Designing a nanobody against a regulatory domain protein

The target is a regulatory domain protein, or possibly one domain of it: MPVVAEVKGNVDRAARKVFDRAIDVAGGLRKLVEHRNLTWLPSLAEAAYVVVMKEVGGMTAKAIAAELGITEATVRNITSSDPEEVRRYLSGELPDLSEHVAGGLAKLAFGQLREEGKI

The starting nanobody is: QLQLVESGGGLVQAGGSLRLSCTASGSYIAMGWFRQGPGKEREFVAYIFVNARRTYYADSVKGRFTISRDNAKNTLYLQMNSLKSEDTAVYYCAAADSIFSQDGVWGKGTRVTVSS

Backbone model:
């Protein structure tokens, strides 16, 4: 099979790992059901791909935007998100969190997977 | 629109080494090697994300083959050590400039024969 199939498979698997880990970091599947707002879940999927394409694929914001059919501004918002802000919120060090949960959560999840040797 | 040219194939004794080269005329997200042995389907060998330099190998070649890239020459390499008769194949260079939307580009192949 062509090299595109192998590359796509690895990117899809890595993004899935980031997405699944981010859900666990946010409190698991049950907590998603308990929260009143599930609209950020598609944003998390988007953020998982952006983070993986940047960190695993070494892609530019322009290339990532073209591949996903989103704007460069959206890519930059995700990649500039602060995973430490999300960590502090989850640990109780911050009382509130910004609207950029998906980007920061995806970056936090990716970082954990990398430290564990799982990505 | 793209051209990949492989070289370095030949006849080598089992246990020997060989280095394949693939020179590209364009830029790509990923480049890799595939091979087709006699009477077999084409199978994945190794690939590299060009910019991140992350590498991936088929289980059958891990520890024996090393993929690398020379940025200055726009050239992909496959160092093949501890060659076995089952490594006998035509080796193809392949490249992708997109993850989701296009088929990759293939070279014409270079033949490697490992004598036992």

The site includes the target's N-terminal stretch from M1 to D12, helical residues around V56, the loop at G58 and M59, and helical E67. Binder F34, F44, Y47 and W106 lie along the N-terminal stretch, while binder S98 and the backbones of I99 and F100 hydrogen-bond to target E67. Numbering is sequential along each chain and follows no antibody scheme.

All structures and outcomes here are computed predictions, not measurements. Every replacement is in the binder, and each mutant is compared with the best design so far, called the template.

1. What does I99Y do? Prediction: It strongly destabilizes the complex. I99 nestles against target K8, V11, M53 and M59, with its backbone bonded to E67. The tyrosine mutant cannot be placed reliably, so this space may not suit a larger ring with a polar tip.

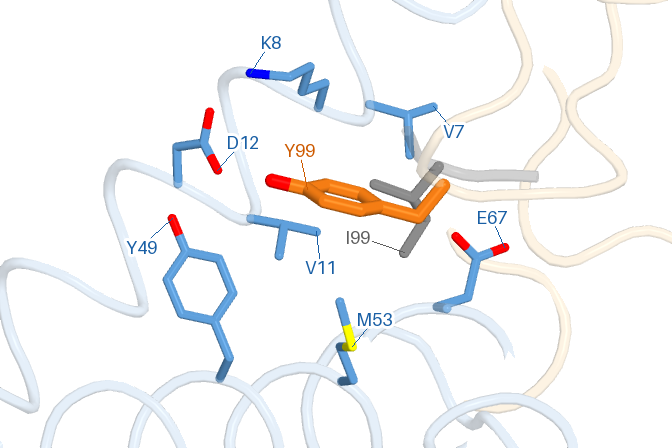
I99Y is shown with the old side chain gray, the new one orange, and target residues including K8, V11, M53 and E67 blue. Dashes in these pictures mark polar contacts in a single prediction; the description keeps to bonds found in a majority of the models.

2. How does F49Y fare? Prediction: It underperforms badly in silico. Binder F49 rests on target V7, V56 and G57, and the mutant has no dependable pose. The added hydroxyl may lose water on this nonpolar patch without finding a partner.

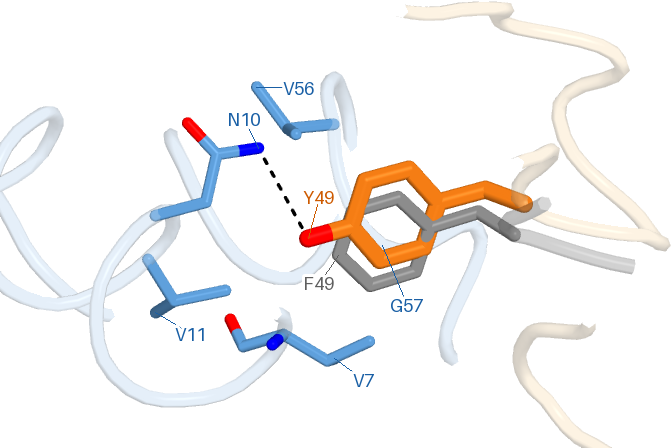
F49Y is shown beside target V7, V56 and G57.

3. What about N51D? Prediction: The effect is strongly negative. N51 touches target G58 and hydrogen-bonds to its backbone, whereas the mutant's placement is uncertain. An aspartate side chain is charged and cannot donate a hydrogen bond as the amide can, which could explain the loss.

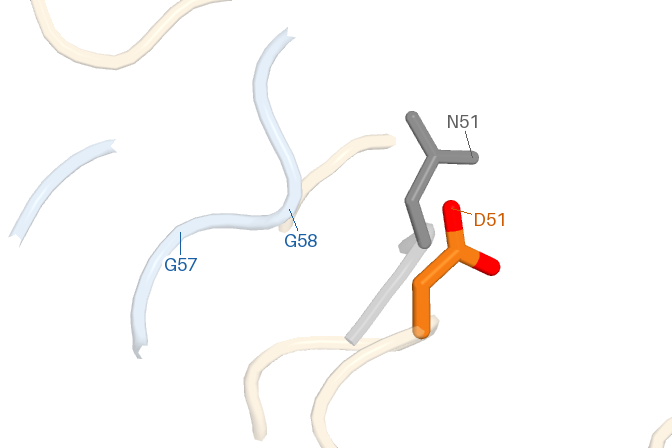
N51D appears with target G57 and G58.

4. What happens when F49W and D103T come together? Prediction: The pair improves binding, and this mutant becomes the template. W49 keeps the contacts with target V7, V56 and G57 and also reaches V11. Binder position 103 only grazes target V4, before and after. The pose shifts, bringing binder A52 against target G57 and binder I99 against target E67. Broader nonpolar coverage by the indole is a plausible cause, but neither replacement is tested alone.

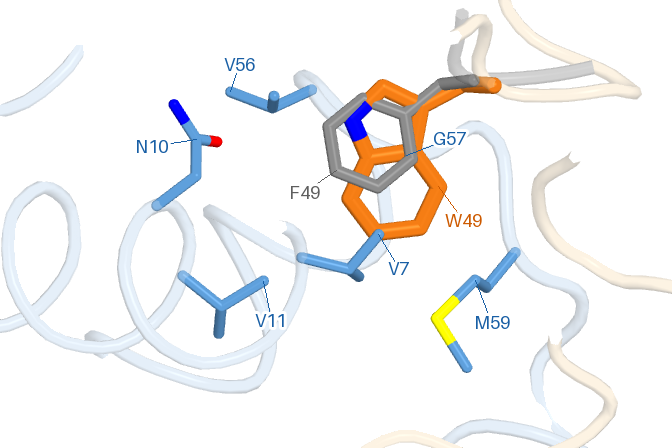
F49W is shown among target V7, V11, V56, G57 and M59.

5. How does the complex respond to R54W? Prediction: It is greatly destabilized. R54 leans on target V56, close to the like charge of target R114. Tryptophan removes that repulsion, yet no convincing pose emerges. Arginine's long, flexible chain may fit here better than a rigid ring.

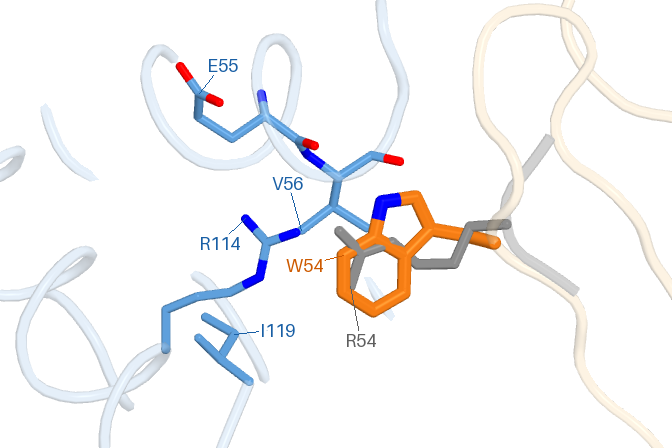
R54W is overlaid on the template's pose near target E55, V56 and R114.

6. Does G104S make a difference? Prediction: It is expected to hurt a great deal. G104 has no consistent contact with the target, and the mutant cannot be positioned with confidence. The contacts do not explain this, though glycine may allow a loop shape that serine disfavors.

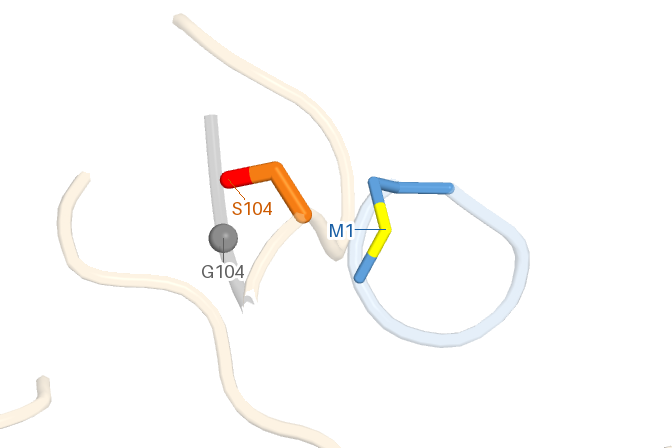
G104S is overlaid on the template's pose with target M1.

7. What comes of reversing a charge with R54E? Prediction: Binding is severely impaired. Glutamate could in principle attract target R114, but the mutant has no reliable pose. As with tryptophan, losing arginine's fit against target V56 may outweigh any relief of repulsion.

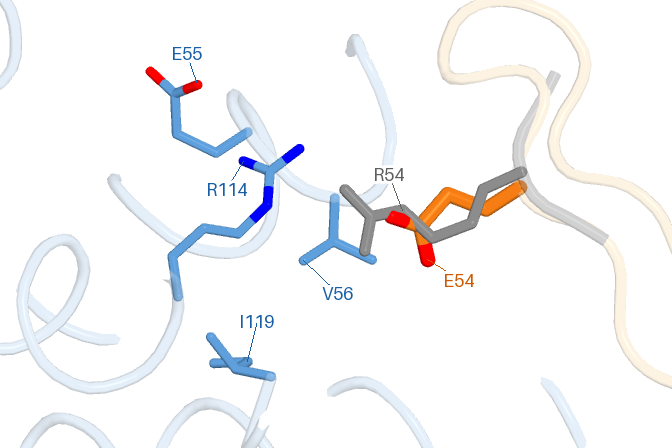
R54E is laid onto the template's pose beside target E55, V56 and R114.

8. What does A52S bring? Prediction: The effect is positive, and the mutant is the new template. Serine keeps alanine's contact with target G57 and adds a hydrogen bond to the backbone of target V56. Binder W49 also reaches target M59. A small polar side chain seems well suited to the backbone at this helix end.

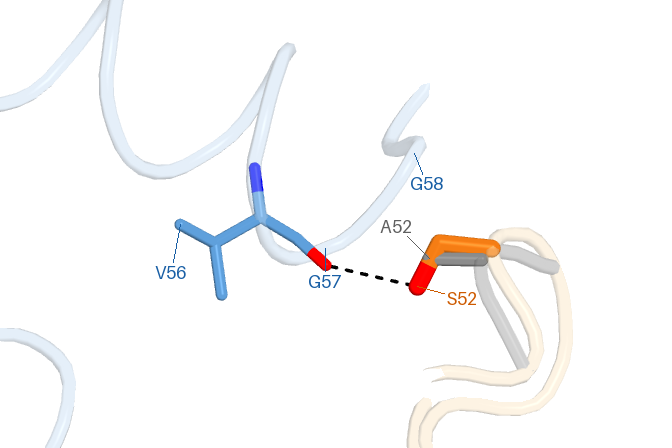
A52S is shown next to target V56, G57 and G58.

9. And Q102R? Prediction: This mutant underperforms by a wide margin in silico. Q102 lies against target V4, while the arginine mutant finds no settled placement. Extra length, or positive charge near target K8, could be responsible.

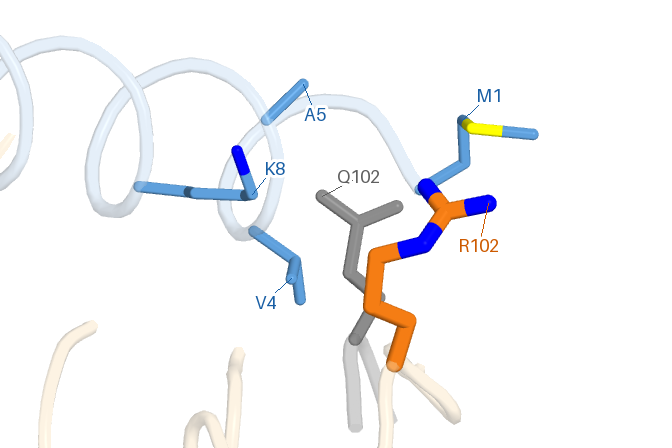
Q102R is overlaid on the template's pose near target V4, A5 and K8.

10. What follows from combining S52G and R54S? Prediction: Together they impair binding. G52 trades serine's hydrogen bond to target V56 for a backbone-to-backbone bond with target G57. R54, which in this template packs against target V56 and bonds to the backbone of target E55, gives way to a serine that only brushes V56. Binder N51 loses its bond to target G58, and binder F34 and W49 leave target E6 and M59, respectively. The loop's hold appears to loosen, but the cost cannot be assigned to either replacement.

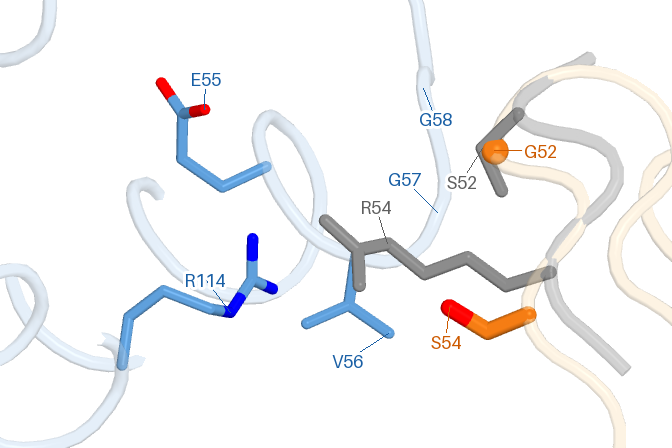
S52G and R54S appear with target E55, V56, G57, G58 and R114.

11. How does Q102N compare? Prediction: The effect is about neutral, and the template stays. The shorter amide loses steady contact with target V4 at no evident cost. That suggests the trouble with Q102R lies in what arginine adds.

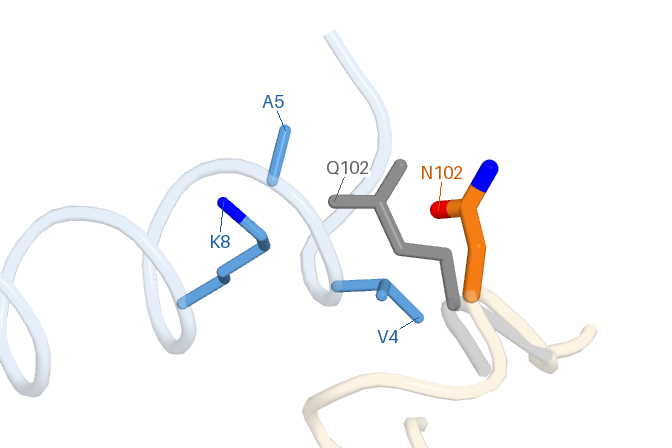
Q102N is shown with target V4, A5 and K8.

12. What is the effect of S52K? Prediction: It destabilizes the complex. Lysine stretches along target E55 to G58 but lacks serine's hydrogen bond, and binder W49 loses target M59. Wider contact apparently does not make up for a well-placed hydroxyl.

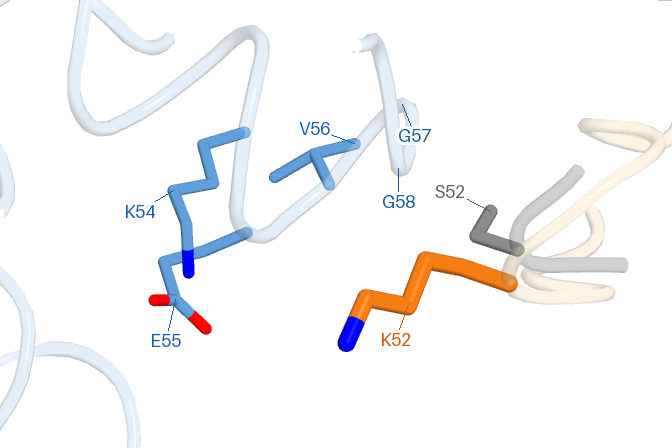
S52K is shown alongside target residues K54 to G58.

13. Where does Y47R lead? Prediction: It is expected to hurt. In this template Y47 sits on target E6 and V7. Arginine forms a salt bridge with target E6 and touches N10 but leaves V7. Binder I99 gains target V11, while binder F34 loses target P2 and E6, and binder W49 loses target M59. The salt bridge seems not to repay the lost packing.

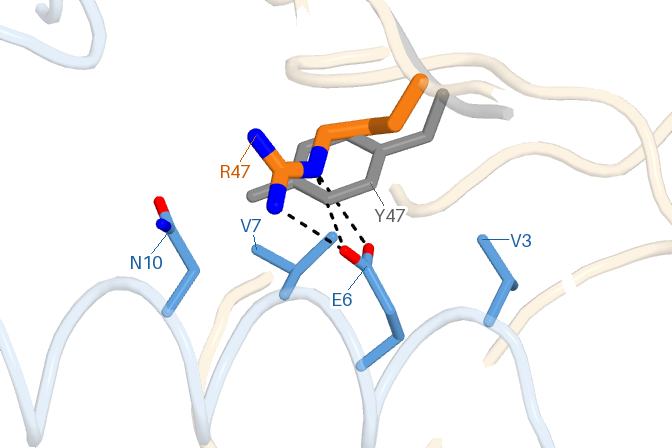
Y47R appears beside target V3, E6, V7 and N10.

14. What does A94S change? Prediction: The effect is large and negative. The methyl of A94 meets target V3, and with serine the complex has no trustworthy pose. A hydroxyl is probably costly in this nonpolar spot.

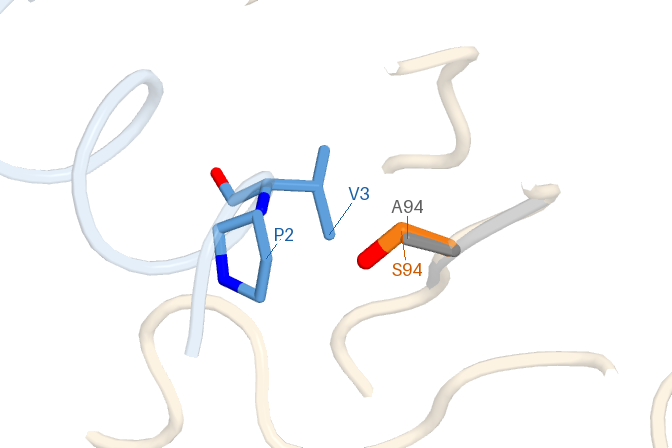
A94S is laid onto the template's pose by target P2 and V3.

15. How about A96V? Prediction: It outperforms the template in silico and takes its place. Like alanine, valine contacts target V4, but it offers more nonpolar surface. Binder I29 gains target M59, binder I99 gains target V7 and loses M53, and binder F34 loses target E6. Snugger packing may explain the gain, though these other shifts could contribute.

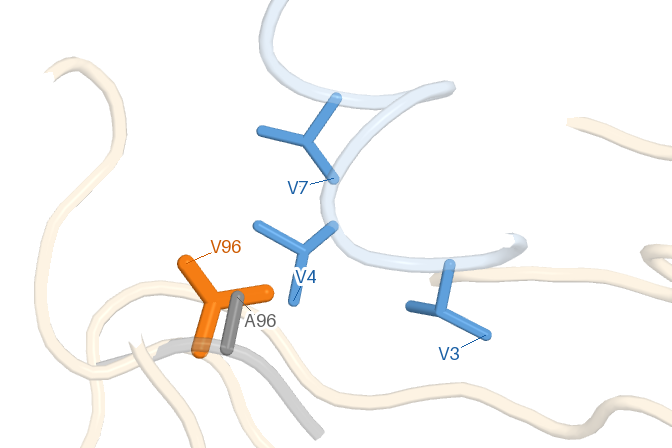
A96V is shown with target V3, V4 and V7.

16. What does Y47R do with V96 in place? Prediction: It sharply impairs binding. Here Y47 contacts target E6, V7 and N10 and hydrogen-bonds to N10. Arginine keeps that bond and adds the E6 salt bridge, but again gives up V7. Binder W49, S52 and I99 lose target M59, G57 and V7, respectively, although binder F34 gains target E6 and binder I99 gains target V11 and M53. Both Y47R mutants suggest that an aromatic ring over target V7 is worth more than the charge pair.

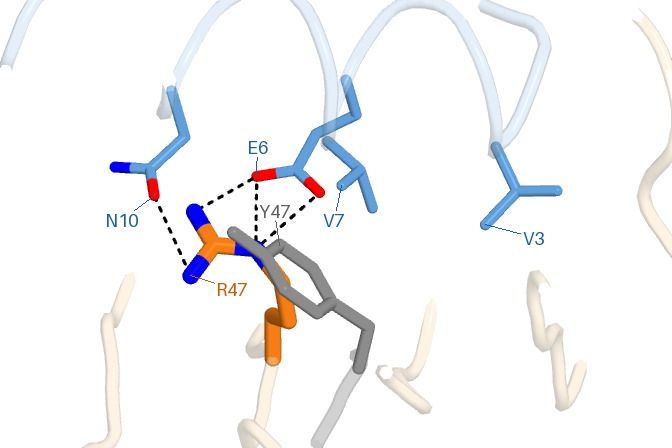
Y47R is drawn among target V3, E6, V7 and N10.

17. What does S52G do on its own? Prediction: It greatly destabilizes the complex. S52 bonds to the backbone of target V56 and touches G57, while the glycine mutant cannot be placed reliably. Losing the hydroxyl and making the loop more flexible may both matter. The contacts do not explain why the drop is milder alongside R54S on the earlier template.

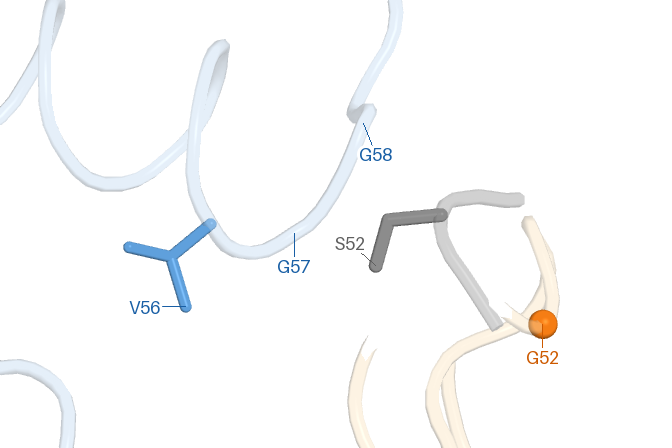
S52G is overlaid on the template's pose near target V56, G57 and G58.

The best design overall is mutant 15, which carries F49W, A52S, A96V and D103T. It far outperforms the starting nanobody in silico, and its interface is predicted with confidence.

Its sequence is: QLQLVESGGGLVQAGGSLRLSCTASGSYIAMGWFRQGPGKEREFVAYIWVNSRRTYYADSVKGRFTISRDNAKNTLYLQMNSLKSEDTAVYYCAAVDSIFSQTGVWGKGTRVTVSS

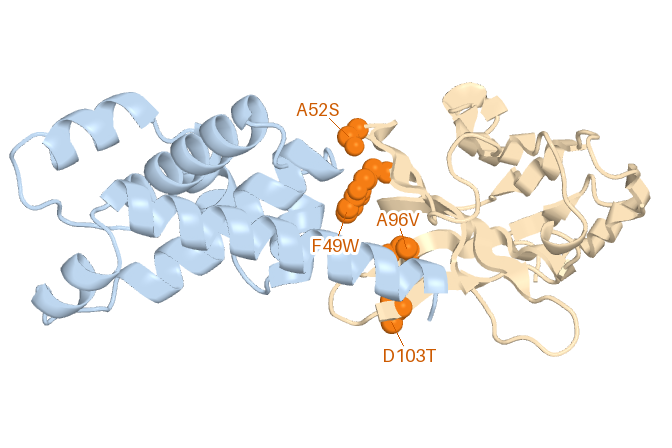
The whole final complex is shown with the target pale blue, the binder pale orange, and the side chains from F49W, A52S, A96V and D103T as orange spheres.

What, then, does this target want from a binder? The predictions favor nonpolar cover for the valines of its first helix: binder A94 on target V3, binder V96 on target V4, and binder Y47 on target V7. Binder W49, introduced together with T103, spans from that helix to target V56 and M59. Binder I99 and F100 pack around target K8 and, with binder S98, hydrogen-bond to target E67, though of these only I99 is varied.

Along target E55 to G58, the predictions favor side chains that can hydrogen-bond to backbone, namely an amide at binder position 51 and a small hydroxyl at 52. They also favor keeping binder R54 on target V56 despite the nearby like charge.

They disfavor adding a hydroxyl at binder positions 49, 94 or 99, placing a charge at 47, 51, 52 or 102, and using glycine at 52 or serine at 104. Here, close packing and well-placed hydrogen bonds are expected to help more than matching opposite charges.